The surface this binder covers is a largely helical patch of a DUF6922 domain-containing protein from the Microgenomates group. It is mostly hydrophobic, with some polar and charged side chains among the rest. Our binder is a nanobody, numbered sequentially along its chain rather than by an antibody scheme.

Here is the target: MIPKRLQGVLWSKRVSKLDKKRDAAYIVHQVLAHGGWQDLGWLIRTYGLGRIKRVFLDNPFRGYRPEKLNFAARILLGLKGFDEGKYGQTQLGRSR

And here is the starting nanobody: EVQLVESGGGLVQAGGSLRLSCVASGIILRLGFVAWYRQPPGNERDWVATIHRDYTIYADSVKGRFTVSRDNAKNTLYLQMNSLEPEDTATYYCWDIMLDIWGQGTLVTVSS

Folding the sequences together gives this model.
């Protein structure tokens, strides 16, 4: 069950219509990019760091601000190298 | 059984210093994902700082004044609070983010 409080982070679809398995890529990226500490705690308890890492790497997402990407990839997930260009915002916009 | 117990709160004058402790049992804090929060009287809990392994991050309002450290032998997390201001008055909590477990809190009162 996805907590109702996550609706502010998971804004593209009602939380009641999301499925943790089917929508894992969306949920993982939205929480990593925009969630607070409580949301991040929920994410880790729900998926485990291993699955979050696999989802993160297998499903590139261009919604990260640089500081959020660095925290998520390097600090939380322990990634030493990855294609940052697939995750960072485009050259034309910093927050897209 | 996992428990977090805060201590070290008390009354201190503005400009003073205080060190809070969070003692853990049933978990290993070195491997933990732990935060300090505070709840000012009549207000919501506010994030203060987070530690994950050797990574530490602070709220802007306390950056430069507060420091988190850990004593692995005692399984204890510390919050060193310097240059205290009346706005720092709150009940301070430690919180294991991974387990969603809160301590009971310790009251800090900063007088003018």
């Amino acid at each position: 069950m996805i907590p109702k409080r996550l609706q502010g982070v998971l804004w593209s679809k009602r939380v009641s219509k999301l499925d943790k398995k089917r929508d894992a890529a969306y949920i993982v990226h939205q929480v990593l990019a925009h969630g607070g500490w409580q949301d991040l705690g929920w994410l880790i308890r729900t998926y485990g760091l291993g699955r979050i890492k696999r989802v993160f790497l297998d499903n590139p997402f261009r919604g990260y601000r640089p500081e959020k990407l660095n925290f998520a990839a390097r600090i939380l997930l322990g990634l030493k190298g990855f294609d940052e260009g697939k995750y960072g915002q485009t050259q034309l916009g910093r927050s897209r | 059984e996992v428990q977090l117990v805060e201590s070290g709160g008390g009354l201190v004058q503005a400009g003073g210093s205080l060190r809070l402790s969070c003692v853990a049992s049933g978990i290993i804090l070195r491997l933990g994902f732990v935060a300090w929060y505070r709840q000012p009287p009549g207000n919501e809990r506010d994030w203060v700082a987070t530690i994950h392994r050797d990574y530490t991050i602070y709220a802007d309002s306390v950056k430069g004044r507060f420091t988190v450290s850990r004593d692995n032998a005692k399984n204890t997390l510390y919050l060193q609070m310097n240059s205290l201001e009346p706005e720092d008055t709150a009940t301070y909590y430690c919180w294991d983010i991974m387990l969603d477990i809160w301590g009971q809190g310790t009251l800090v009162t900063v007088s003018s």

Every structure and outcome we discuss comes from prediction, so treat each as a reasonable guess and not a measurement.

At the outset, the nanobody gathers side chains from all three CDR loops, plus its framework Trp47, around the target's Trp37. It also reaches the target's Gln38, Leu40, Ile44, Arg45, Phe71, Ile75 and Leu76. Every mutation is in the nanobody, and each mutant is compared with its parent, the best design so far.

## Mutant 1: Asp54→Glu

Asp54, in CDR2, has no steady contact with the target. If Asp54→Glu is tested, it should come out behind the parent. The mutant has no reliable modelled pose, and the contacts don't explain why. We keep Asp54.

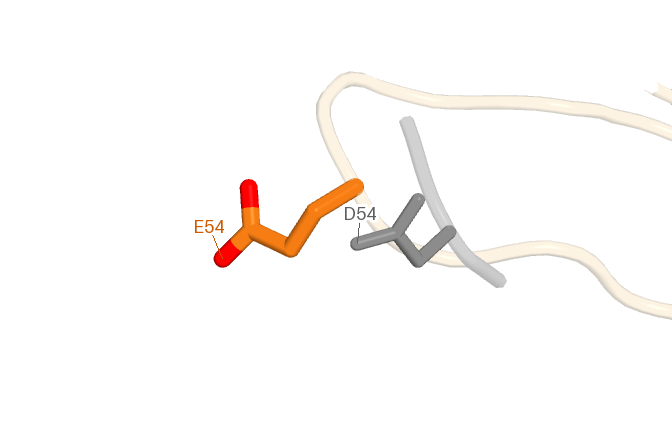
Asp54→Glu, with no target residue near enough to draw; in these close-ups the old side chain is gray, the new one orange and target residues blue. Dashes in these pictures mark polar contacts in a single prediction; some don't hold up in repeat predictions, and the text doesn't count them.

## Mutant 2: Phe33→Ala and Ile57→Leu

Phe33, in CDR1, lies against the target's Trp37, Leu40, Ile44 and Leu76, while Ile57, in CDR2, touches Trp37. Once Phe33→Ala and Ile57→Leu are introduced, the predicted interaction weakens. No convincing pose emerges. Removing a ring from so much hydrophobic surface is a plausible cause, but we cannot separate the two mutations. The parent stays.

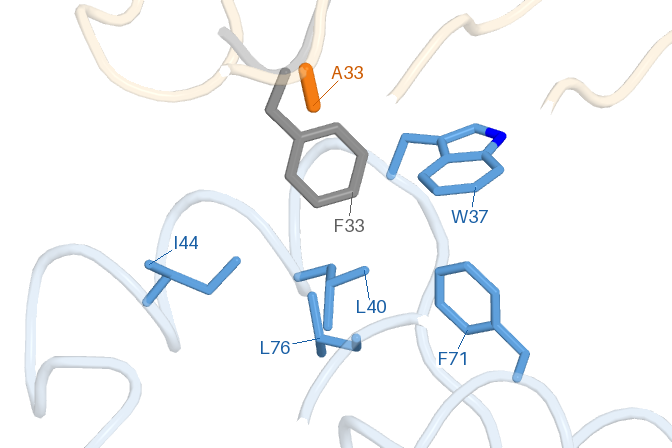
Phe33→Ala, laid onto the parent's pose, with the target's Trp37, Leu40, Ile44, Phe71 and Leu76.

## Mutant 3: Trp95→Asp and Asp100→Asn

In CDR3, Trp95 rests on the target's Trp37 and Gln38, and Asp100 on its Arg45. If the binder undergoes Trp95→Asp and Asp100→Asn, its complex is expected to form less readily. The binder's placement is again uncertain. Putting a charge beside Trp37 could hurt, as could removing one beside the positive Arg45. We keep neither mutation.

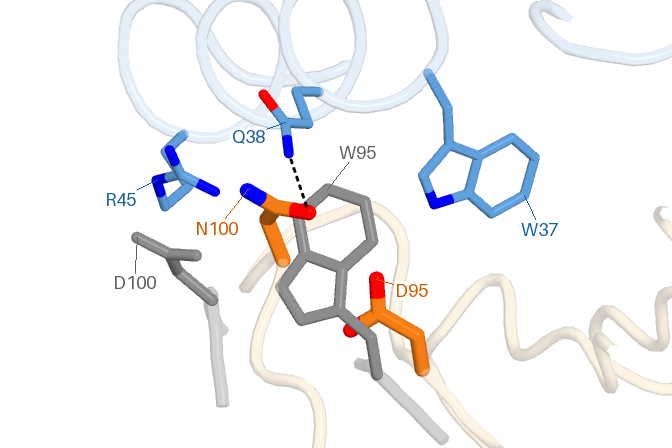
Trp95→Asp and Asp100→Asn, with the target's Trp37, Gln38 and Arg45.

## Mutant 4: His52→Tyr

His52, in CDR2, only grazes the target's Ile75. Consider His52→Tyr, which improves predicted binding by a wide margin. The tyrosine settles against both Ile75 and Leu76 of the target. Its larger ring probably covers hydrophobic surface that histidine leaves exposed. This mutant becomes the parent.

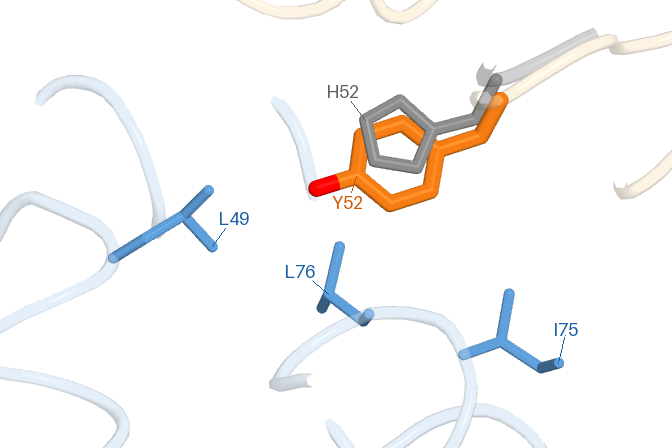
His52→Tyr, with the target's Leu49, Ile75 and Leu76.

## Mutant 5: Gly32→Leu and Met98→Leu

Gly32, in CDR1, makes no lasting target contact, and Met98, in CDR3, leans on the target's Ile44. With Gly32→Leu and Met98→Leu, the binder ends up binding better in the prediction. Leu32 still has no steady partner. Leu98 keeps Ile44 and adds a backbone hydrogen bond to the target's Arg45. That bond may help, though either mutation could be responsible. Both go forward.

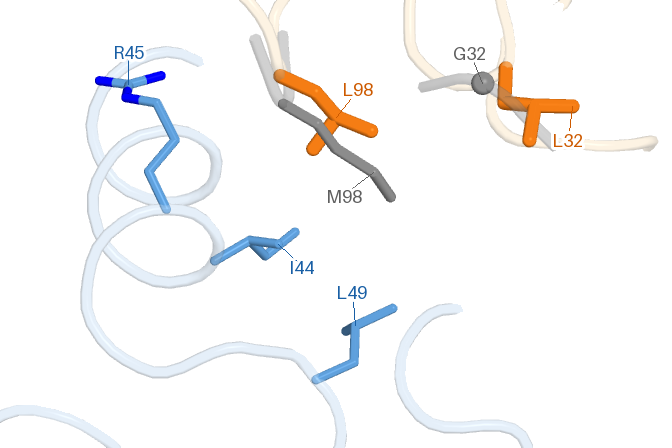
Met98→Leu and Gly32→Leu, with the target's Ile44, Arg45 and Leu49.

## Mutant 6: Ile57→Phe

Ile57 still touches only the target's Trp37. If Ile57→Phe is tested, it should come out about level with the parent. The ring keeps Trp37 and reaches the target's Phe71 and Ile75. However, the binder's Tyr55 lets go of Phe71, and its Leu98 loses the hydrogen bond to Arg45. The gains and losses seem to cancel, and the parent stays.

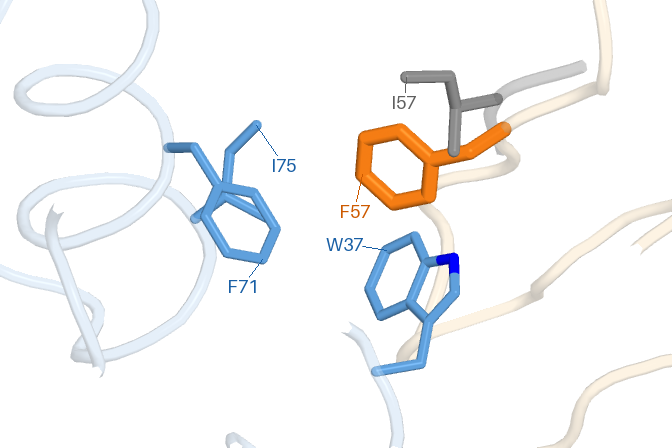
Ile57→Phe, with the target's Trp37, Phe71 and Ile75.

## Mutant 7: Thr50→Ala and Tyr52→Asp

In this parent, CDR2's Thr50 touches and hydrogen-bonds to the target's Trp37. Tyr52 covers the target's Ile75 and Leu76 and hydrogen-bonds to the Leu76 backbone. Once Thr50→Ala and Tyr52→Asp are introduced, the modelled interaction weakens sharply. There is no dependable pose. Alanine lacks threonine's hydroxyl, and aspartate offers a charge to an oily surface, so both may contribute. We drop the pair.

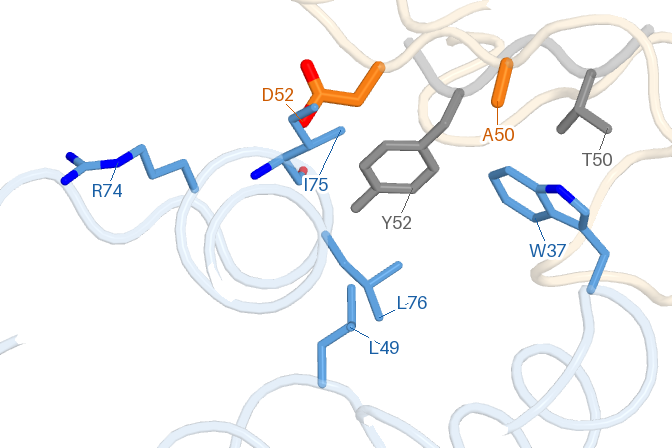
Tyr52→Asp and Thr50→Ala, with the target's Trp37, Leu49, Arg74, Ile75 and Leu76.

## Mutant 8: Ile57→Phe and Ile97→Leu

Ile57 and CDR3's Ile97 both touch the target's Trp37, and Ile97 also has a backbone hydrogen bond to its Arg45. If the binder undergoes Ile57→Phe and Ile97→Leu, the complex is predicted to form more readily. Phe57 brings the same gains and losses as before. Leu97 keeps the old contacts and adds the target's Gly41.

Since Phe57 alone made little difference to this same parent, Leu97 appears to supply the gain, at least alongside Phe57. Glycine has no side chain, and leucine may better fill the space that leaves on the helix. We keep both.

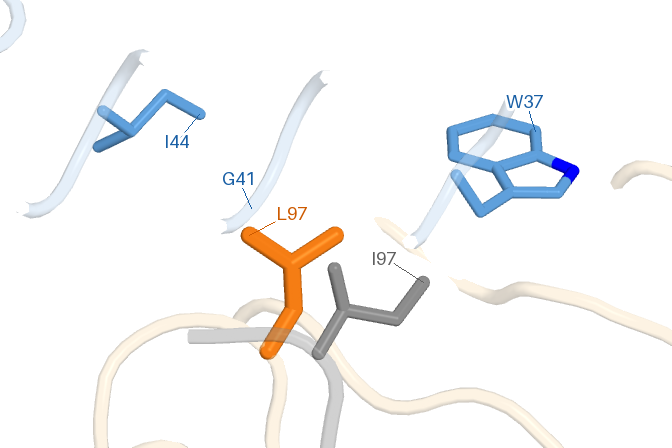
Ile97→Leu, with the target's Trp37, Gly41 and Ile44.

## Mutant 9: Tyr52→Arg and Leu98→Arg

Tyr52 holds the target's Ile75 and Leu76, while Leu98 now just brushes its Ile44 and Arg45. Consider Tyr52→Arg and Leu98→Arg, which together make predicted binding far worse. The nanobody adopts a different pose. Arg52 meets the target's Trp11 and hydrogen-bonds to its His34 backbone, and Arg98 finds no steady partner. The original site, hydrophobic and already carrying Arg45, probably suits added positive charge poorly. The parent stays.

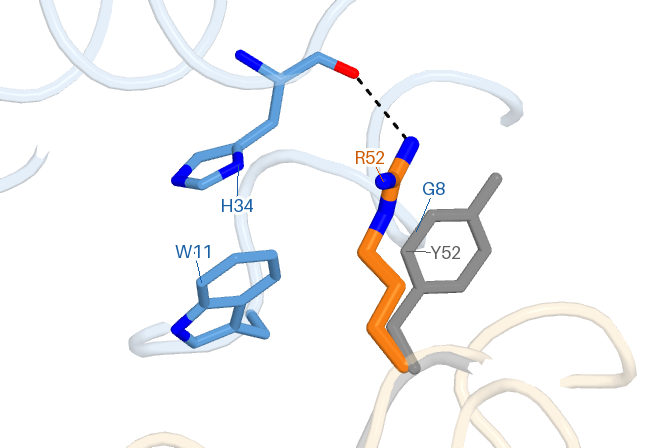
Tyr52→Arg, with the parent laid onto the new pose, beside the target's Gly8, Trp11 and His34.

## Mutant 10: Tyr52→Trp and Trp95→Gln

Again Tyr52 starts on the target's Ile75 and Leu76, and Trp95 on its Trp37 and Gln38. With Tyr52→Trp and Trp95→Gln, the binder is expected to bind about as well as before. Trp52 extends its reach to the target's Ile44 and Leu49, and its hydrogen bond moves to the Ile75 backbone. Gln95 gives up Trp37 but hydrogen-bonds to Gln38.

Meanwhile, the binder's Phe33 loses Leu76, Phe57 loses Ile75, and Leu97 loses Gly41. The larger ring may be making up for losses elsewhere. Neither mutation goes forward.

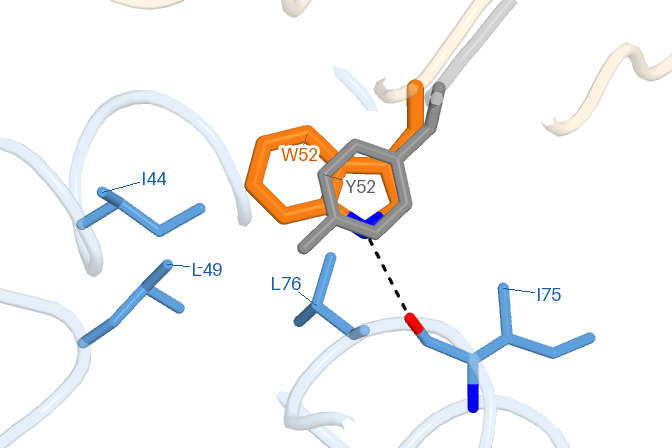
Tyr52→Trp, with the target's Ile44, Leu49, Ile75 and Leu76.

## Mutant 11: Leu99→Thr

Leu99, in CDR3, has no consistent contact with the target. If Leu99→Thr is tested, it should come out ahead of the parent. Threonine only skims the target's Arg45, which hardly explains the gain. Perhaps a small polar residue suits this fringe of the interface. Thr99 joins the parent.

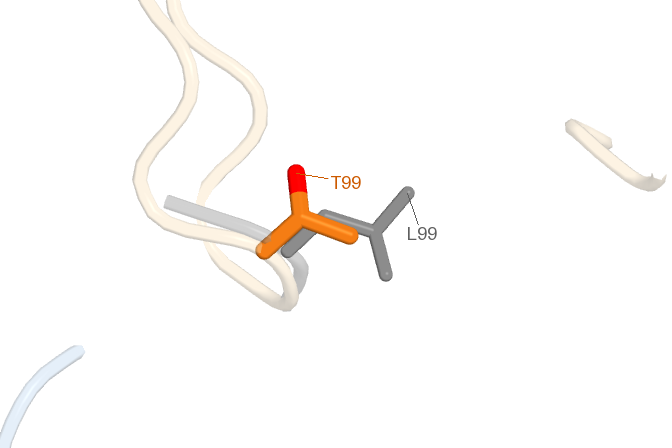
Leu99→Thr, with no target residue close enough to draw.

## Mutant 12: Leu98→Gly

Leu98 lightly touches the target's Ile44 and Arg45. Once Leu98→Gly is introduced, the computed interaction weakens. Glycine retains only a faint contact with Arg45, although the binder's Leu97 picks up Ile44. The loop may become too flexible, or the leucine's light touch may be worth more than it looks. We keep Leu98.

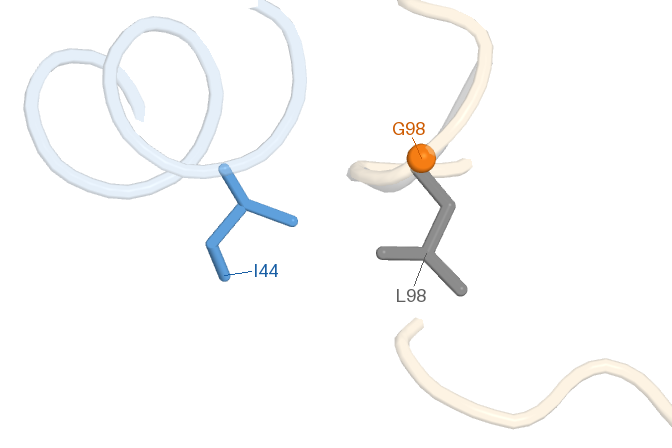
Leu98→Gly, with the target's Ile44.

## Mutant 13: Thr99→Ile

Thr99 sits just within reach of the target's Arg45. If the binder undergoes Thr99→Ile, its complex should form less readily. Isoleucine makes the same marginal contact, so the contacts offer no explanation. Still, threonine now outperforms both leucine and isoleucine, which suggests a preference for something smaller or more polar. Thr99 stays.

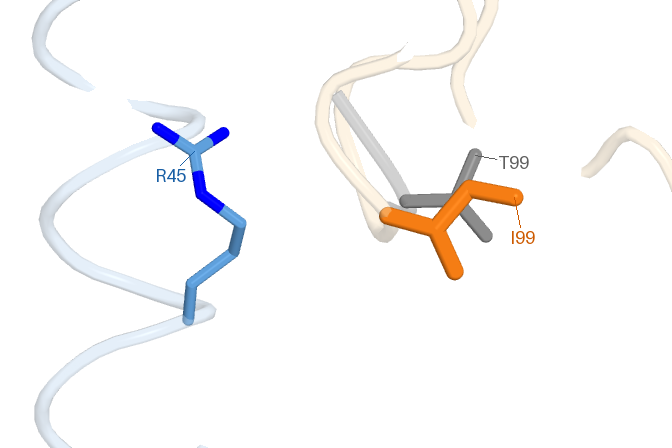
Thr99→Ile, with the target's Arg45.

## Mutant 14: Phe33→Lys

Phe33 spans the target's Trp37, Leu40, Ile44 and Leu76. Consider Phe33→Lys, which greatly worsens predicted binding. The mutant has no trustworthy pose. Lysine would bring a charge among nonpolar side chains, and burying it without a partner is likely costly. We keep Phe33.

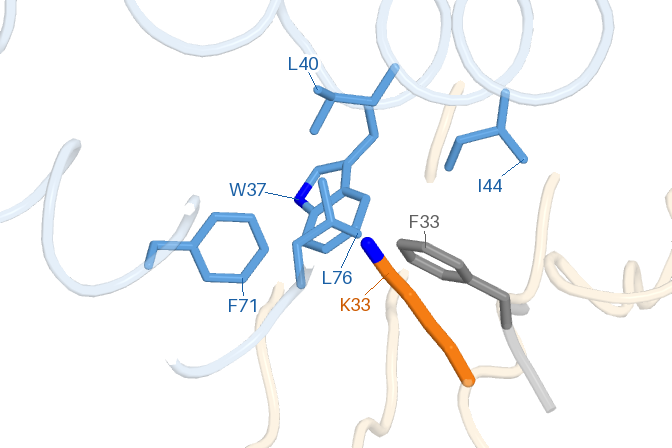
Phe33→Lys, with the target's Trp37, Leu40, Ile44, Phe71 and Leu76.

## Mutant 15: Tyr52→Gly and Leu97→Met

Tyr52 lies on the target's Ile75 and Leu76, and Leu97 on its Trp37 and Gly41, with a backbone hydrogen bond to Arg45. With Tyr52→Gly and Leu97→Met, the binder ends up binding worse in the model. Met97 preserves leucine's contacts, but Gly52 has no steady ones, and the binder's Phe33 slips off the target's Leu40 and Ile44. The missing ring is a plausible cause, though we cannot rule out the methionine. The parent stays.

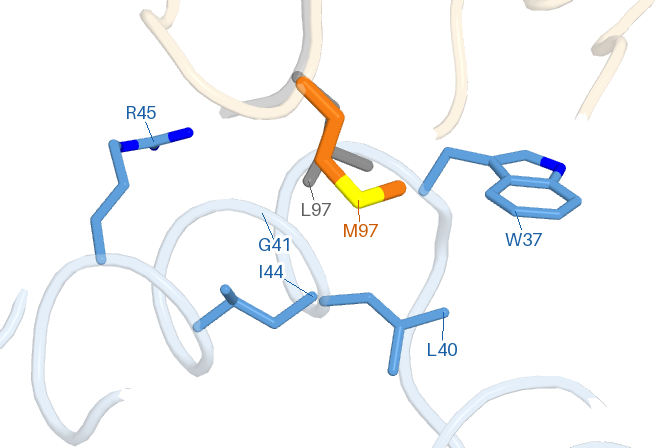
Leu97→Met, with the target's Trp37, Leu40, Gly41, Ile44 and Arg45.

## Mutant 16: Phe33→Val

We return to Phe33, nestled among the target's Trp37, Leu40, Ile44 and Leu76. If Phe33→Val is tested, it should come out behind the parent. Valine scarcely reaches Trp37. Elsewhere, the binder's framework Tyr37 picks up the target's Gln38, Tyr52 picks up Trp37, and Leu97 picks up Ile44, apparently without making up the loss. Taken with lysine, this suggests that the position needs both bulk and hydrophobicity. Phe33 stays.

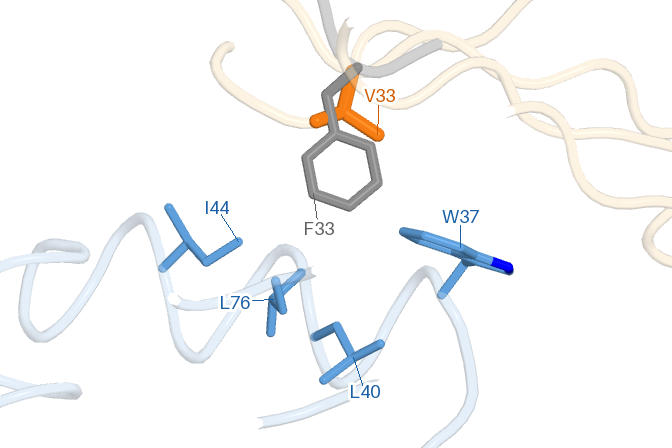
Phe33→Val, with the target's Trp37, Leu40, Ile44 and Leu76.

## Mutant 17: Tyr55→Phe and Phe57→Tyr

In CDR2, Tyr55 touches the target's Ile75, and Phe57 its Trp37, Phe71 and Ile75. Once Tyr55→Phe and Phe57→Tyr are introduced, the predicted interaction remains much the same. Phe55 keeps Ile75, while Tyr57 keeps only Trp37 and Phe71. The binder's Tyr37 gains the target's Gln38, and its Arg53 hydrogen-bonds to the Ile75 backbone, but Tyr52 loses its bond to Leu76. With both rings retained, the hydroxyl's location seems to matter little. We keep the parent.

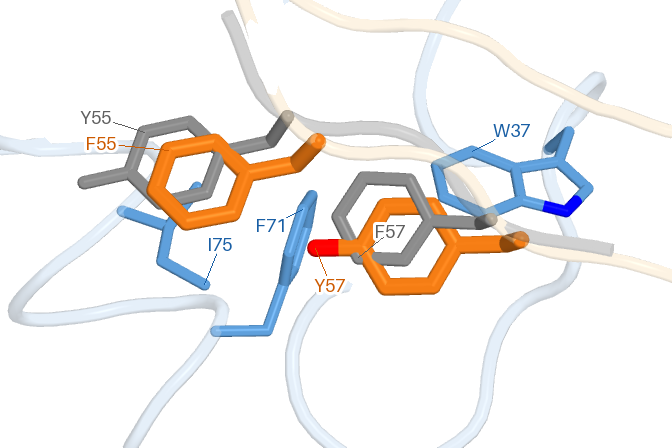
Phe57→Tyr and Tyr55→Phe, with the target's Trp37, Phe71 and Ile75.

## What this target wants

The best design overall is mutant 11, which carries Gly32→Leu, His52→Tyr, Ile57→Phe, Ile97→Leu, Met98→Leu and Leu99→Thr. It is predicted to bind far better than the starting nanobody, and its interface is modelled with confidence.

Here is its sequence: EVQLVESGGGLVQAGGSLRLSCVASGIILRLLFVAWYRQPPGNERDWVATIYRDYTFYADSVKGRFTVSRDNAKNTLYLQMNSLEPEDTATYYCWDLLTDIWGQGTLVTVSS

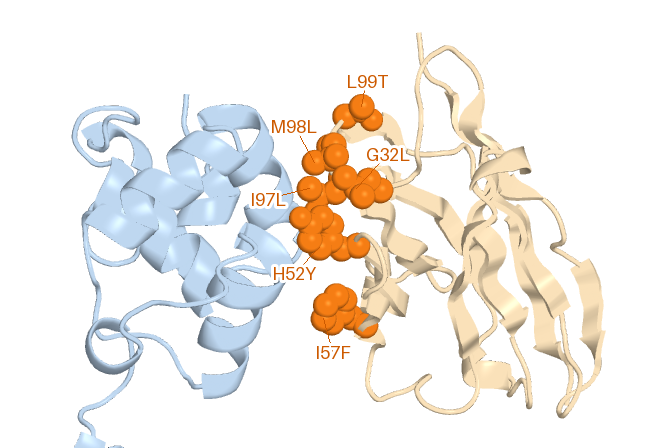
The whole final complex, with the target pale blue, the binder pale orange and the side chains that differ from the start as orange spheres.

The predictions favor a hydrophobic cradle for the target's Trp37, built from the binder's Phe33, Trp47, Thr50, Phe57, Trp95 and Leu97. The clearest preferences are for a large nonpolar ring at binder position 33, reaching the target's Leu40, Ile44 and Leu76, and a large aromatic at 52, covering Ile75 and Leu76. Binder positions 55 and 57 seem to accept tyrosine or phenylalanine, and leucine at 97 fits against the target's Gly41.

Toward the target's Arg45, the favored design has leucine at 98, threonine at 99, and Asp100 forming a salt bridge, although that bridge is never tested alone. What the predictions discourage is shrinking or charging position 33 and, judging from paired mutations, position 52. They also weigh against glycine at 98, a bulky hydrophobic residue at 99, and glutamate at 54.